# A nanobody interface with 5-hydroxyisourate hydrolase

The starting design was a 122-residue nanobody that the model could not place with confidence on its target, 5-hydroxyisourate hydrolase. All structures and outcomes described here were computed, not measured.

Target sequence: MSKITSHVLDASRGKPAEGVPISLERNNDGKWVELSKASTNSDGRAPDLWSDGMKLEAGIYRLTFDTQKYFQSIGVKGFYPHVPIVFEIHDAAQHYHVPLLISPFSYSTYRGS

Starting nanobody: QVQLVESGGGLVQPGGSLRLSCAASGRADFGRTMAMAAWFRQAPGQGLEAVATIITNFGTSYYADSVKGRFTISRDNSKNTLYLQMNSLRAEDTAVYYCAAAESLDELNYYWGQGTLVTVSS

Predicted structure:
Amino acid sequence: MSKITSHVLDASRGKPAEGVPISLERNNDGKWVELSKASTNSDGRAPDLWSDGMKLEAGIYRLTFDTQKYFQSIGVKGFYPHVPIVFEIHDAAQHYHVPLLISPFSYSTYRGS
Amino acid sequence: QVQLVESGGGLVQPGGSLRLSCAASGRADFGRTMAMAAWFRQAPGQGLEAVATIITNFGTSYYADSVKGRFTISRDNSKNTLYLQMNSLRAEDTAVYYCAAAESLDELNYYWGQGTLVTVSS
């Protein structure tokens, strides 16, 4: 089923990052429109980010991760207030998994499986 | 089968250095099949602590604050071996050190070595 999913890994601790708020937005004519919000569970996944009633369309999307809230919850100061990841979908028939690897002073993203 | 075997532990004076090695075999390949590799440690009566991790396909390394600047994780893909270079060792670095690896960043199901003891004592 075509959808957008994410997974957050705390690479500095070698474990999933639980409790990371995520927002998903689509760019409609230069304006960001929120499609959903969720928080990561104990596995670092956000299953509520994409519901079965949502339809994937081609376009420009932004996932914003509130990594500061996560690091604050474990008593750690991080460098980034949040992490916005912008990507473009050309083929709306595919599944797009966009994970985030975080540490207090670094992050990485990639298109996963 | 996945096999991880640590070596290089021992007794060392404060301020000294040690290099730990983790030889992988079977299905475990730090250059191909493992997405993440790490060193964890466990001091007596304490939980496991991630010391250093490496995301193998990106080459990005991460360190616990307590060891940053003193420890270096690296690998040699030709020898299928993960290393931990430990410099400026302190008594609080005394622990059993474990090599760990996972095939997927999405499923952190670690394979573990047996551990190697590092004792830092004057």
């Amino acid at each position: 089923m075509s959808k957008i999913t994410s997974h957050v890994l705390d690479a500095s601790r070698g474990k999933p990052a639980e409790g990371v708020p995520i927002s998903l937005e689509r760019n409609n004519d230069g304006k960001w429109v929120e499609l959903s919000k969720a928080s990561t569970n104990s596995d670092g996944r956000a299953p509520d980010l994409w519901s079965d009633g949502m339809k994937l369309e081609a376009g420009i999307y932004r996932l914003t991760f509130d990594t500061q809230k996560y690091f604050q919850s474990i008593g750690v100061k991080g460098f980034y207030p949040h992490v916005p990841i912008v990507f473009e979908i050309h083929d709306a028939a595919q599944h797009y998994h966009v994970p985030l690897l975080i540490s207090p002073f670094s992050y990485s993203t990639y298109r996963g499986s | 089968q996945v096999q991880l075997v640590e070596s290089g532990g021992g007794l060392v004076q404060p301020g000294g250095s040690l290099r730990l090695s983790c030889a992988a075999s079977g299905r475990a390949d730090f250059g191909r099949t493992m997405a993440m590799a790490a060193w964890f440690r466990q001091a007596p009566g304490q939980g496991l602590e991630a010391v250093a991790t490496i995301i193998t396909n990106f080459g990005t390394s991460y360190y616990a604050d307590s060891v940053k600047g003193r420890f270096t994780i690296s690998r040699d893909n030709s020898k299928n071996t993960l290393y931990l270079q430990m410099n400026s060792l302190r008594a609080e670095d005394t622990a059993v050190y474990y090599c760990a690896a996972a095939e997927s960043l999405d499923e952190l199901n670690y394979y573990w070595g047996q551990g190697t003891l590092v004792t830092v004592s004057s």

Residues are numbered sequentially along each chain, not by an antibody convention. Each step mutated the running best and was compared with it.

## Side chains of the CDR loops

Step 1. The predicted effect of L105W+L108P was weaker binding. In CDR3, one leucine became a bulky tryptophan and another a proline, which restricts the backbone. Neither design had a reliable pose, so contacts could not explain the decline.

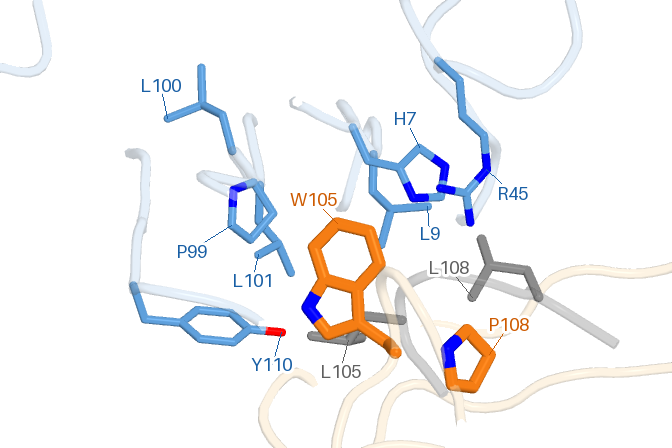
L105W+L108P, with old side chains in gray, new ones in orange and target residues, including Leu9, Arg45 and Leu101, in blue. Throughout, dashed lines are the polar contacts of just the one model drawn; the description keeps to bonds found in a majority of the models.

Step 2. Modelled with the target, M36V+Y62N seemed a weaker binder. It put a branched valine in CDR1 and replaced a CDR2 aromatic ring with a small amide. The placement stayed uncertain, and the two effects could not be separated.

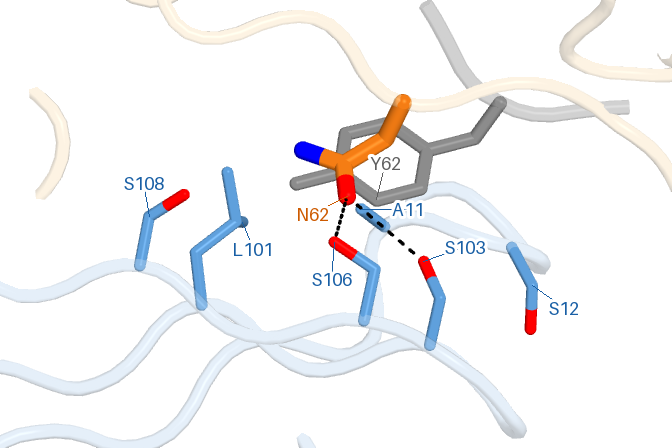
Y62N, shown with target Ala11, Ser12 and Ser103.

Step 3. L108D counted as a predicted loss. A charged carboxylate replaced a hydrophobic CDR3 side chain, again without a pose dependable enough to interpret.

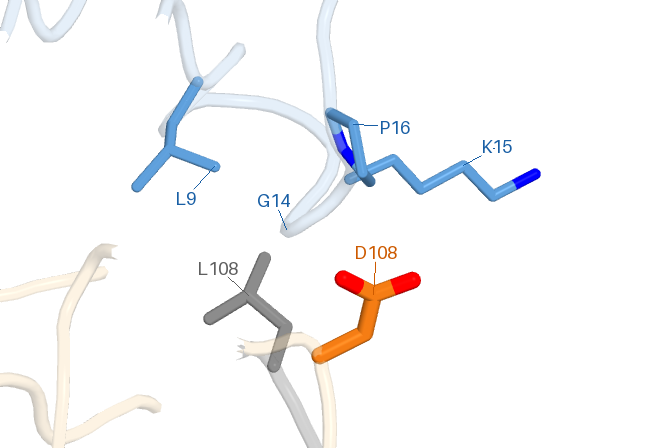
L108D, shown with target Leu9, Gly14, Lys15 and Pro16.

Step 4. Modelling T53V+Y62K suggested poorer binding. CDR2 lost the threonine hydroxyl and exchanged its tyrosine for a flexible, positive lysine. The complex remained ill defined, and the starting design remained the running best.

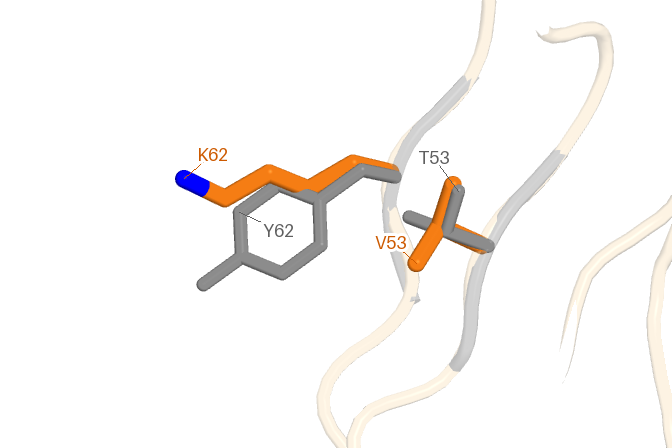
T53V+Y62K, with the old binder laid onto the new pose and no target residue near enough to draw.

Step 5. Y62H+E107D was a predicted improvement and became the running best. The nanobody now took a credible pose. In CDR2, His62 packed against target Ala11, Ser12 and Ser103, while in CDR3, Asp107 just grazed target Arg45. The compact imidazole may have suited those small target residues, although either mutation could have produced the gain.

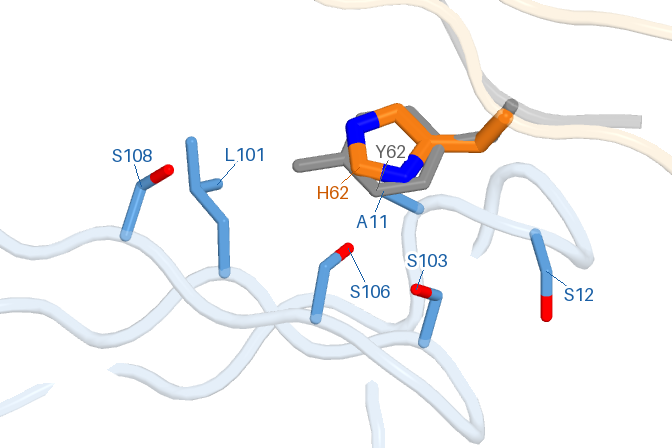
Y62H, shown with target Ala11, Ser12 and Ser103.

## Target Arg45 and the surrounding surface

Step 6. The computed effect of D106E was stronger binding, and the mutation was carried forward. In CDR3, Asp106 had formed a hydrogen bond to target His7 and a backbone hydrogen bond with target Arg45. Glu106 kept both, packed against His7, and added a hydrogen bond to target His97 and a salt bridge with Arg45. Its extra methylene probably brought the carboxylate within reach of the arginine's positive charge.

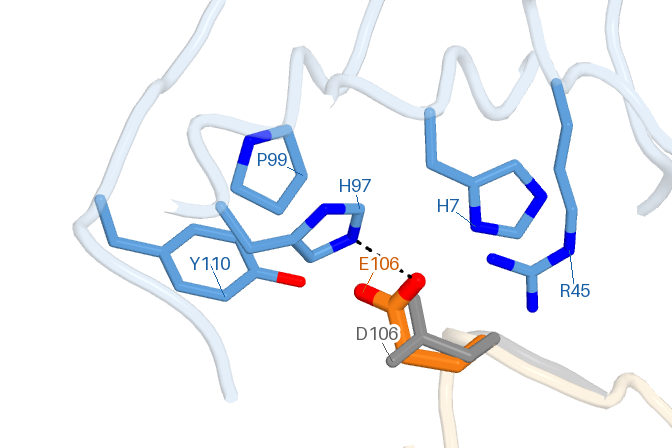
D106E, shown with target His7, Arg45 and His97.

Step 7. In the modelled complex, H62Y appeared to bind more weakly, so the histidine stayed. His62 had rested against target Ala11 and Ser12, whereas tyrosine touched Ala11 and Ser103 and hydrogen-bonded to Ser108. Elsewhere, binder Phe58 lost its packing with target Ser108, as did binder Leu105 with target Leu101. The larger ring may have gained its bond at its neighbours' expense. This reversal also showed that His62 contributed in its own right.

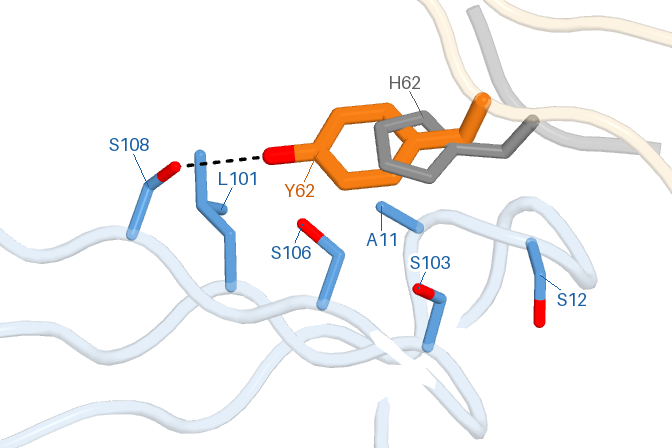
H62Y, shown with target Ala11, Ser12, Ser103 and Ser108.

Step 8. L108Q amounted to a heavy predicted loss. Leu108 in CDR3 had lain against target Leu9 and Lys15, and with glutamine the nanobody could no longer be placed reliably. A leucine and the aliphatic stem of a lysine plausibly call for a nonpolar partner, consistent with the earlier result for aspartate here.

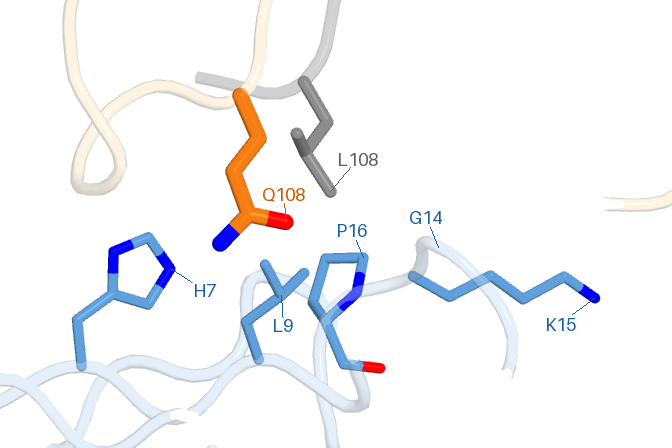
L108Q, shown with target Leu9, Gly14 and Lys15.

Step 9. Calculations on E106H suggested much poorer binding. Binder Glu106 had linked target His7, His97 and Arg45, but histidine left no trustworthy pose. A largely neutral ring presumably could not replace a carboxylate beside an arginine.

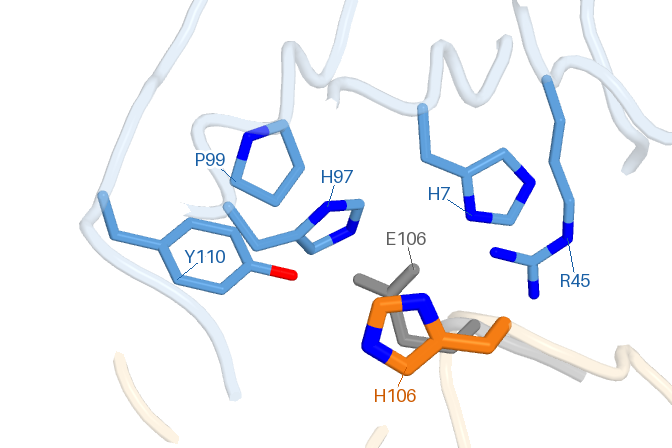
E106H, shown with target His7, Arg45 and His97.

Step 10. N57M was predicted to improve on the running best and was retained. Asn57 in CDR2 had made no consistent contact, whereas Met57 packed against target Tyr110. Methionine is long, flexible and well suited to aromatic surfaces, so it probably extended the hydrophobic part of the interface.

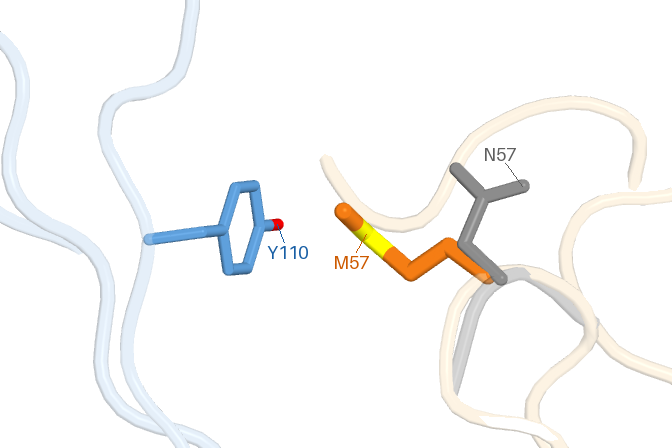
N57M, shown with target Tyr110.

Step 11. The expected effect of E106A was weaker binding, and glutamate was kept. Binder Ala106 preserved the backbone hydrogen bond with target Arg45 but lost the salt bridge and the bonds to target His7 and His97. The comparison pointed to the value of the carboxylate itself.

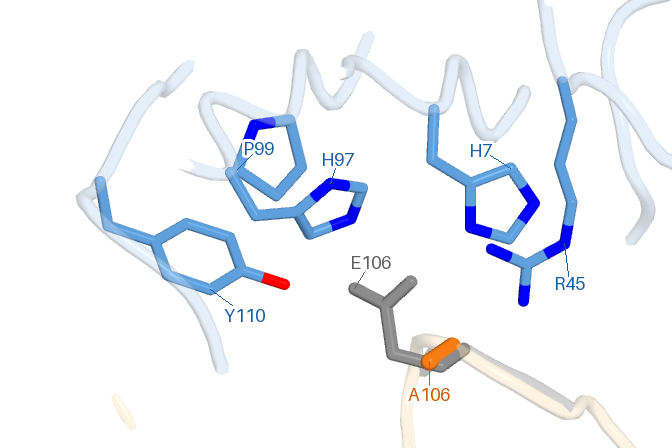
E106A, shown with target His7, Arg45 and His97.

## The face around target Leu9 and Leu101

Step 12. As modelled, M36V+L105V seemed a far weaker binder. Binder Leu105 had contacted target Leu9, Leu101 and Tyr110, but the shorter valine reached only Leu101. In CDR1, Val36 gave up the methionine's marginal contact with target Leu9 and Gly14. Binder Thr53 also lost its hydrogen bond to the target Ala11 backbone, and binder His62 its contact with target Ser12. Shortening these side chains may have unsettled the wider interface, though neither mutation was tested alone.

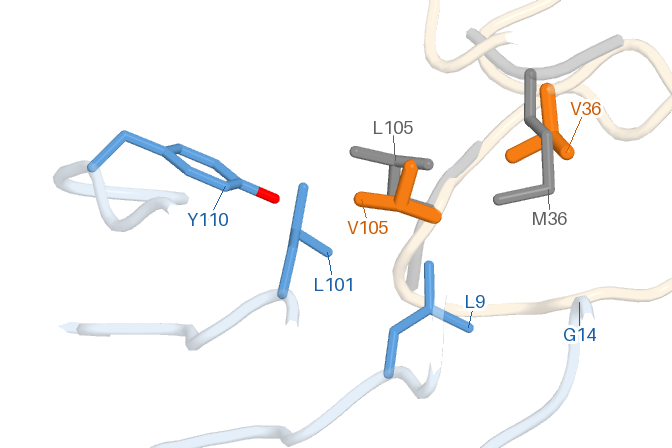
M36V+L105V, shown with target Leu9, Gly14, Leu101 and Tyr110.

Step 13. M57I+E106D was a computed regression from the running best. Binder Ile57 still lay against target Tyr110. Binder Asp106 kept the hydrogen bonds to both target histidines and the backbone bond with Arg45, and it packed against His7, but the salt bridge disappeared. That loss offered an explanation consistent with step 6, although isoleucine might also have contributed.

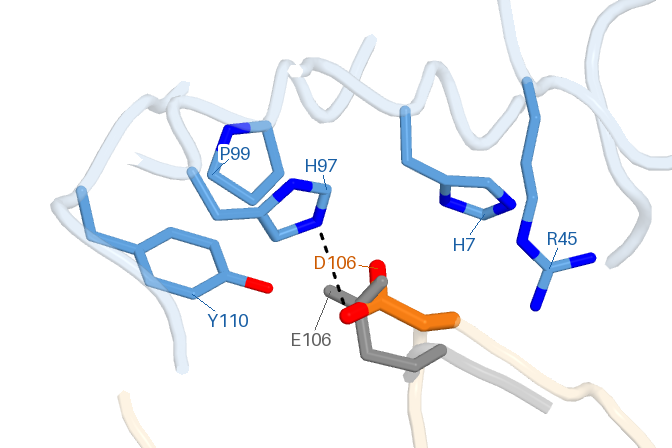
E106D, shown with target His7, Arg45 and His97.

Step 14. The predicted effect of Y110N was much weaker binding. The nanobody's own Tyr110, in CDR3, had hydrogen-bonded to the backbone of target Gly14, and without it the pose became uncertain. Asparagine can also form hydrogen bonds, but it probably lacked the necessary reach.

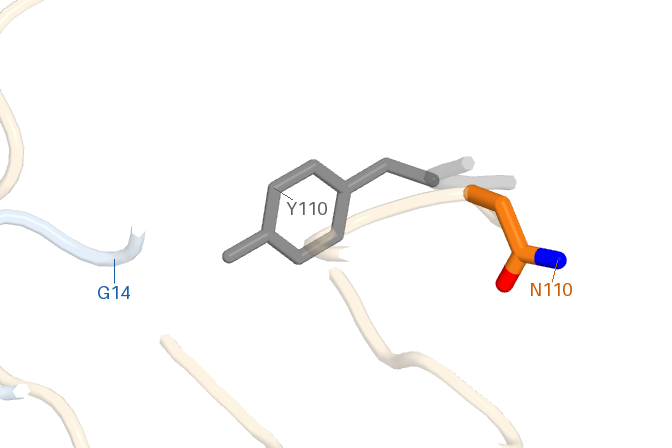
Binder mutation Y110N, shown with target Gly14.

Step 15. Modelled in the complex, F58I+L105D looked a far weaker binder. Phe58 in CDR2 had covered target Leu101, Ser108 and Tyr110, sharing the leucine and tyrosine with binder Leu105. The variant had no dependable placement. Removing an aromatic ring and bringing a charge to this mostly nonpolar patch could each have been responsible.

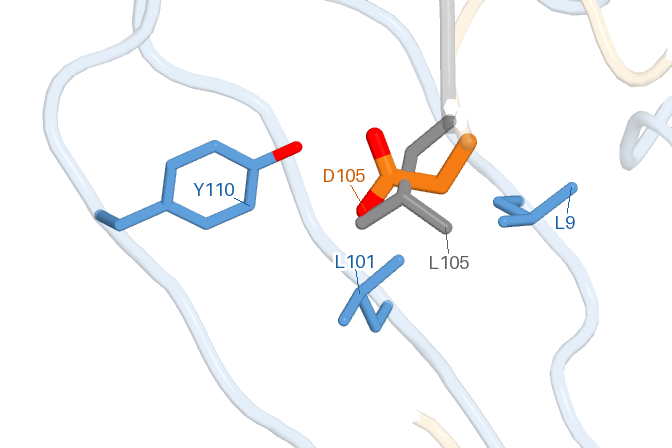
L105D, with the variant laid onto the earlier design's pose beside target Leu9, Leu101 and Tyr110.

## CDR2 along target Ala11

Step 16. H62V ranked as a large predicted loss. Like the histidine, binder Val62 packed against target Ala11 and Ser12, so the contacts did not explain the result.

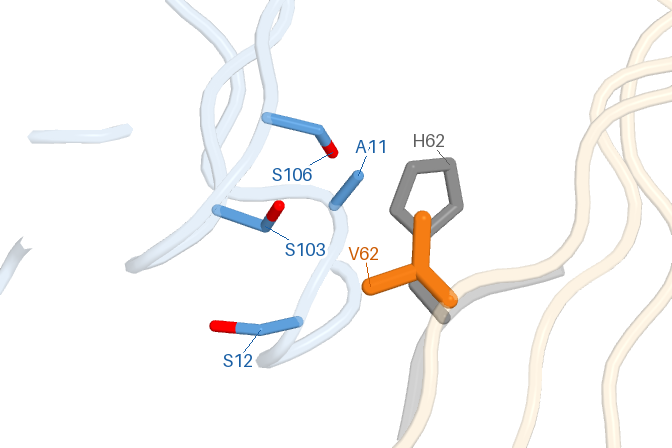
H62V, shown with target Ala11, Ser12, Ser103 and Ser106.

Step 17. Modelling I55Y pointed to far poorer binding. Ile55 in CDR2 had only brushed target Leu101, yet tyrosine left the nanobody without a convincing pose. There may have been too little room for the ring, since a light contact need not mean spare space.

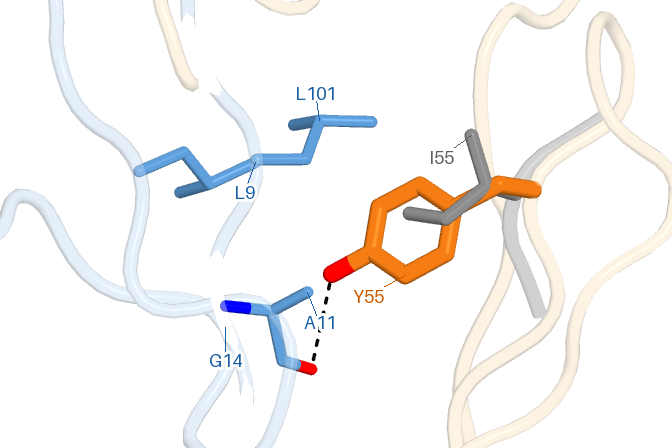
I55Y, shown with target Leu9, Ala11, Gly14 and Leu101.

Step 18. T53Q+Y110R was predicted to fall far below the running best. Binder Thr53 and Tyr110 had hydrogen-bonded to the target backbone at Ala11 and Gly14, respectively, and the variant could not be positioned with confidence. Such bonds depend on distance and direction, which flexible glutamine and arginine may have failed to reproduce. Their separate effects remained unknown.

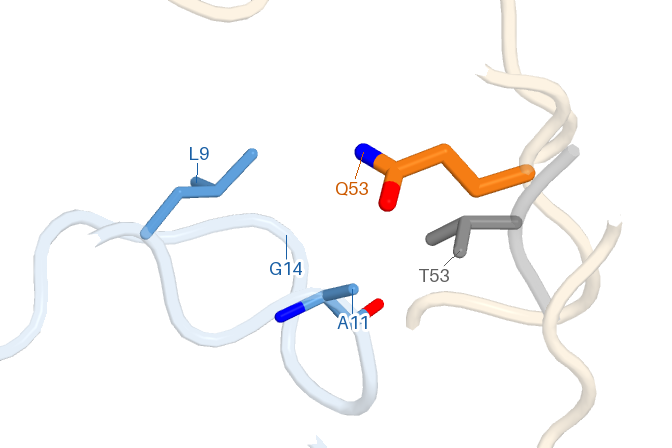
T53Q, shown with target Leu9, Ala11 and Gly14.

## The interface as a whole

The best design was the one reached at step 10, carrying N57M+Y62H+D106E+E107D. It ranked far above the start in predicted binding and had a confidently modelled interface.

Final nanobody: QVQLVESGGGLVQPGGSLRLSCAASGRADFGRTMAMAAWFRQAPGQGLEAVATIITMFGTSHYADSVKGRFTISRDNSKNTLYLQMNSLRAEDTAVYYCAAAESLEDLNYYWGQGTLVTVSS

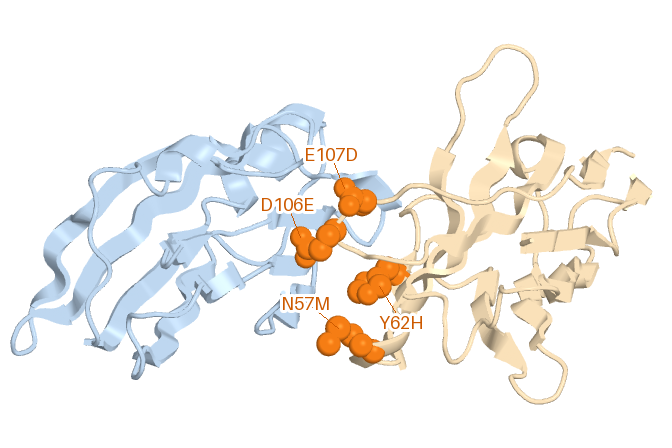
The whole final complex, with the target in pale blue, the binder in pale orange and side chains that differ from the start as orange spheres.

The predictions favored an acidic pair in CDR3 facing target Arg45. Binder Glu106 and Asp107 both formed salt bridges with it in the final complex, and Glu106 also bonded to target His7 and His97. Glutamate was preferred to aspartate, alanine and histidine at position 106, while Asp107 was never tested alone.

They also favored substantial hydrophobic side chains across the neighbouring surface. Binder Met57, Phe58 and Leu105 gathered around target Tyr110, the latter two also meeting Leu101, and binder Leu105 and Leu108 shared target Leu9. Histidine was the preferred residue tried at binder position 62, against target Ala11 and Ser12. Binder Thr53 and Tyr110 supplied hydrogen bonds to the target backbone, and framework Ala50 rested against target Arg13.

By these predictions, the changes to avoid were shortening or neutralizing binder Glu106, making Leu105 or Leu108 polar, placing a large ring at position 55, and replacing His62 or the residues bonded to the target backbone.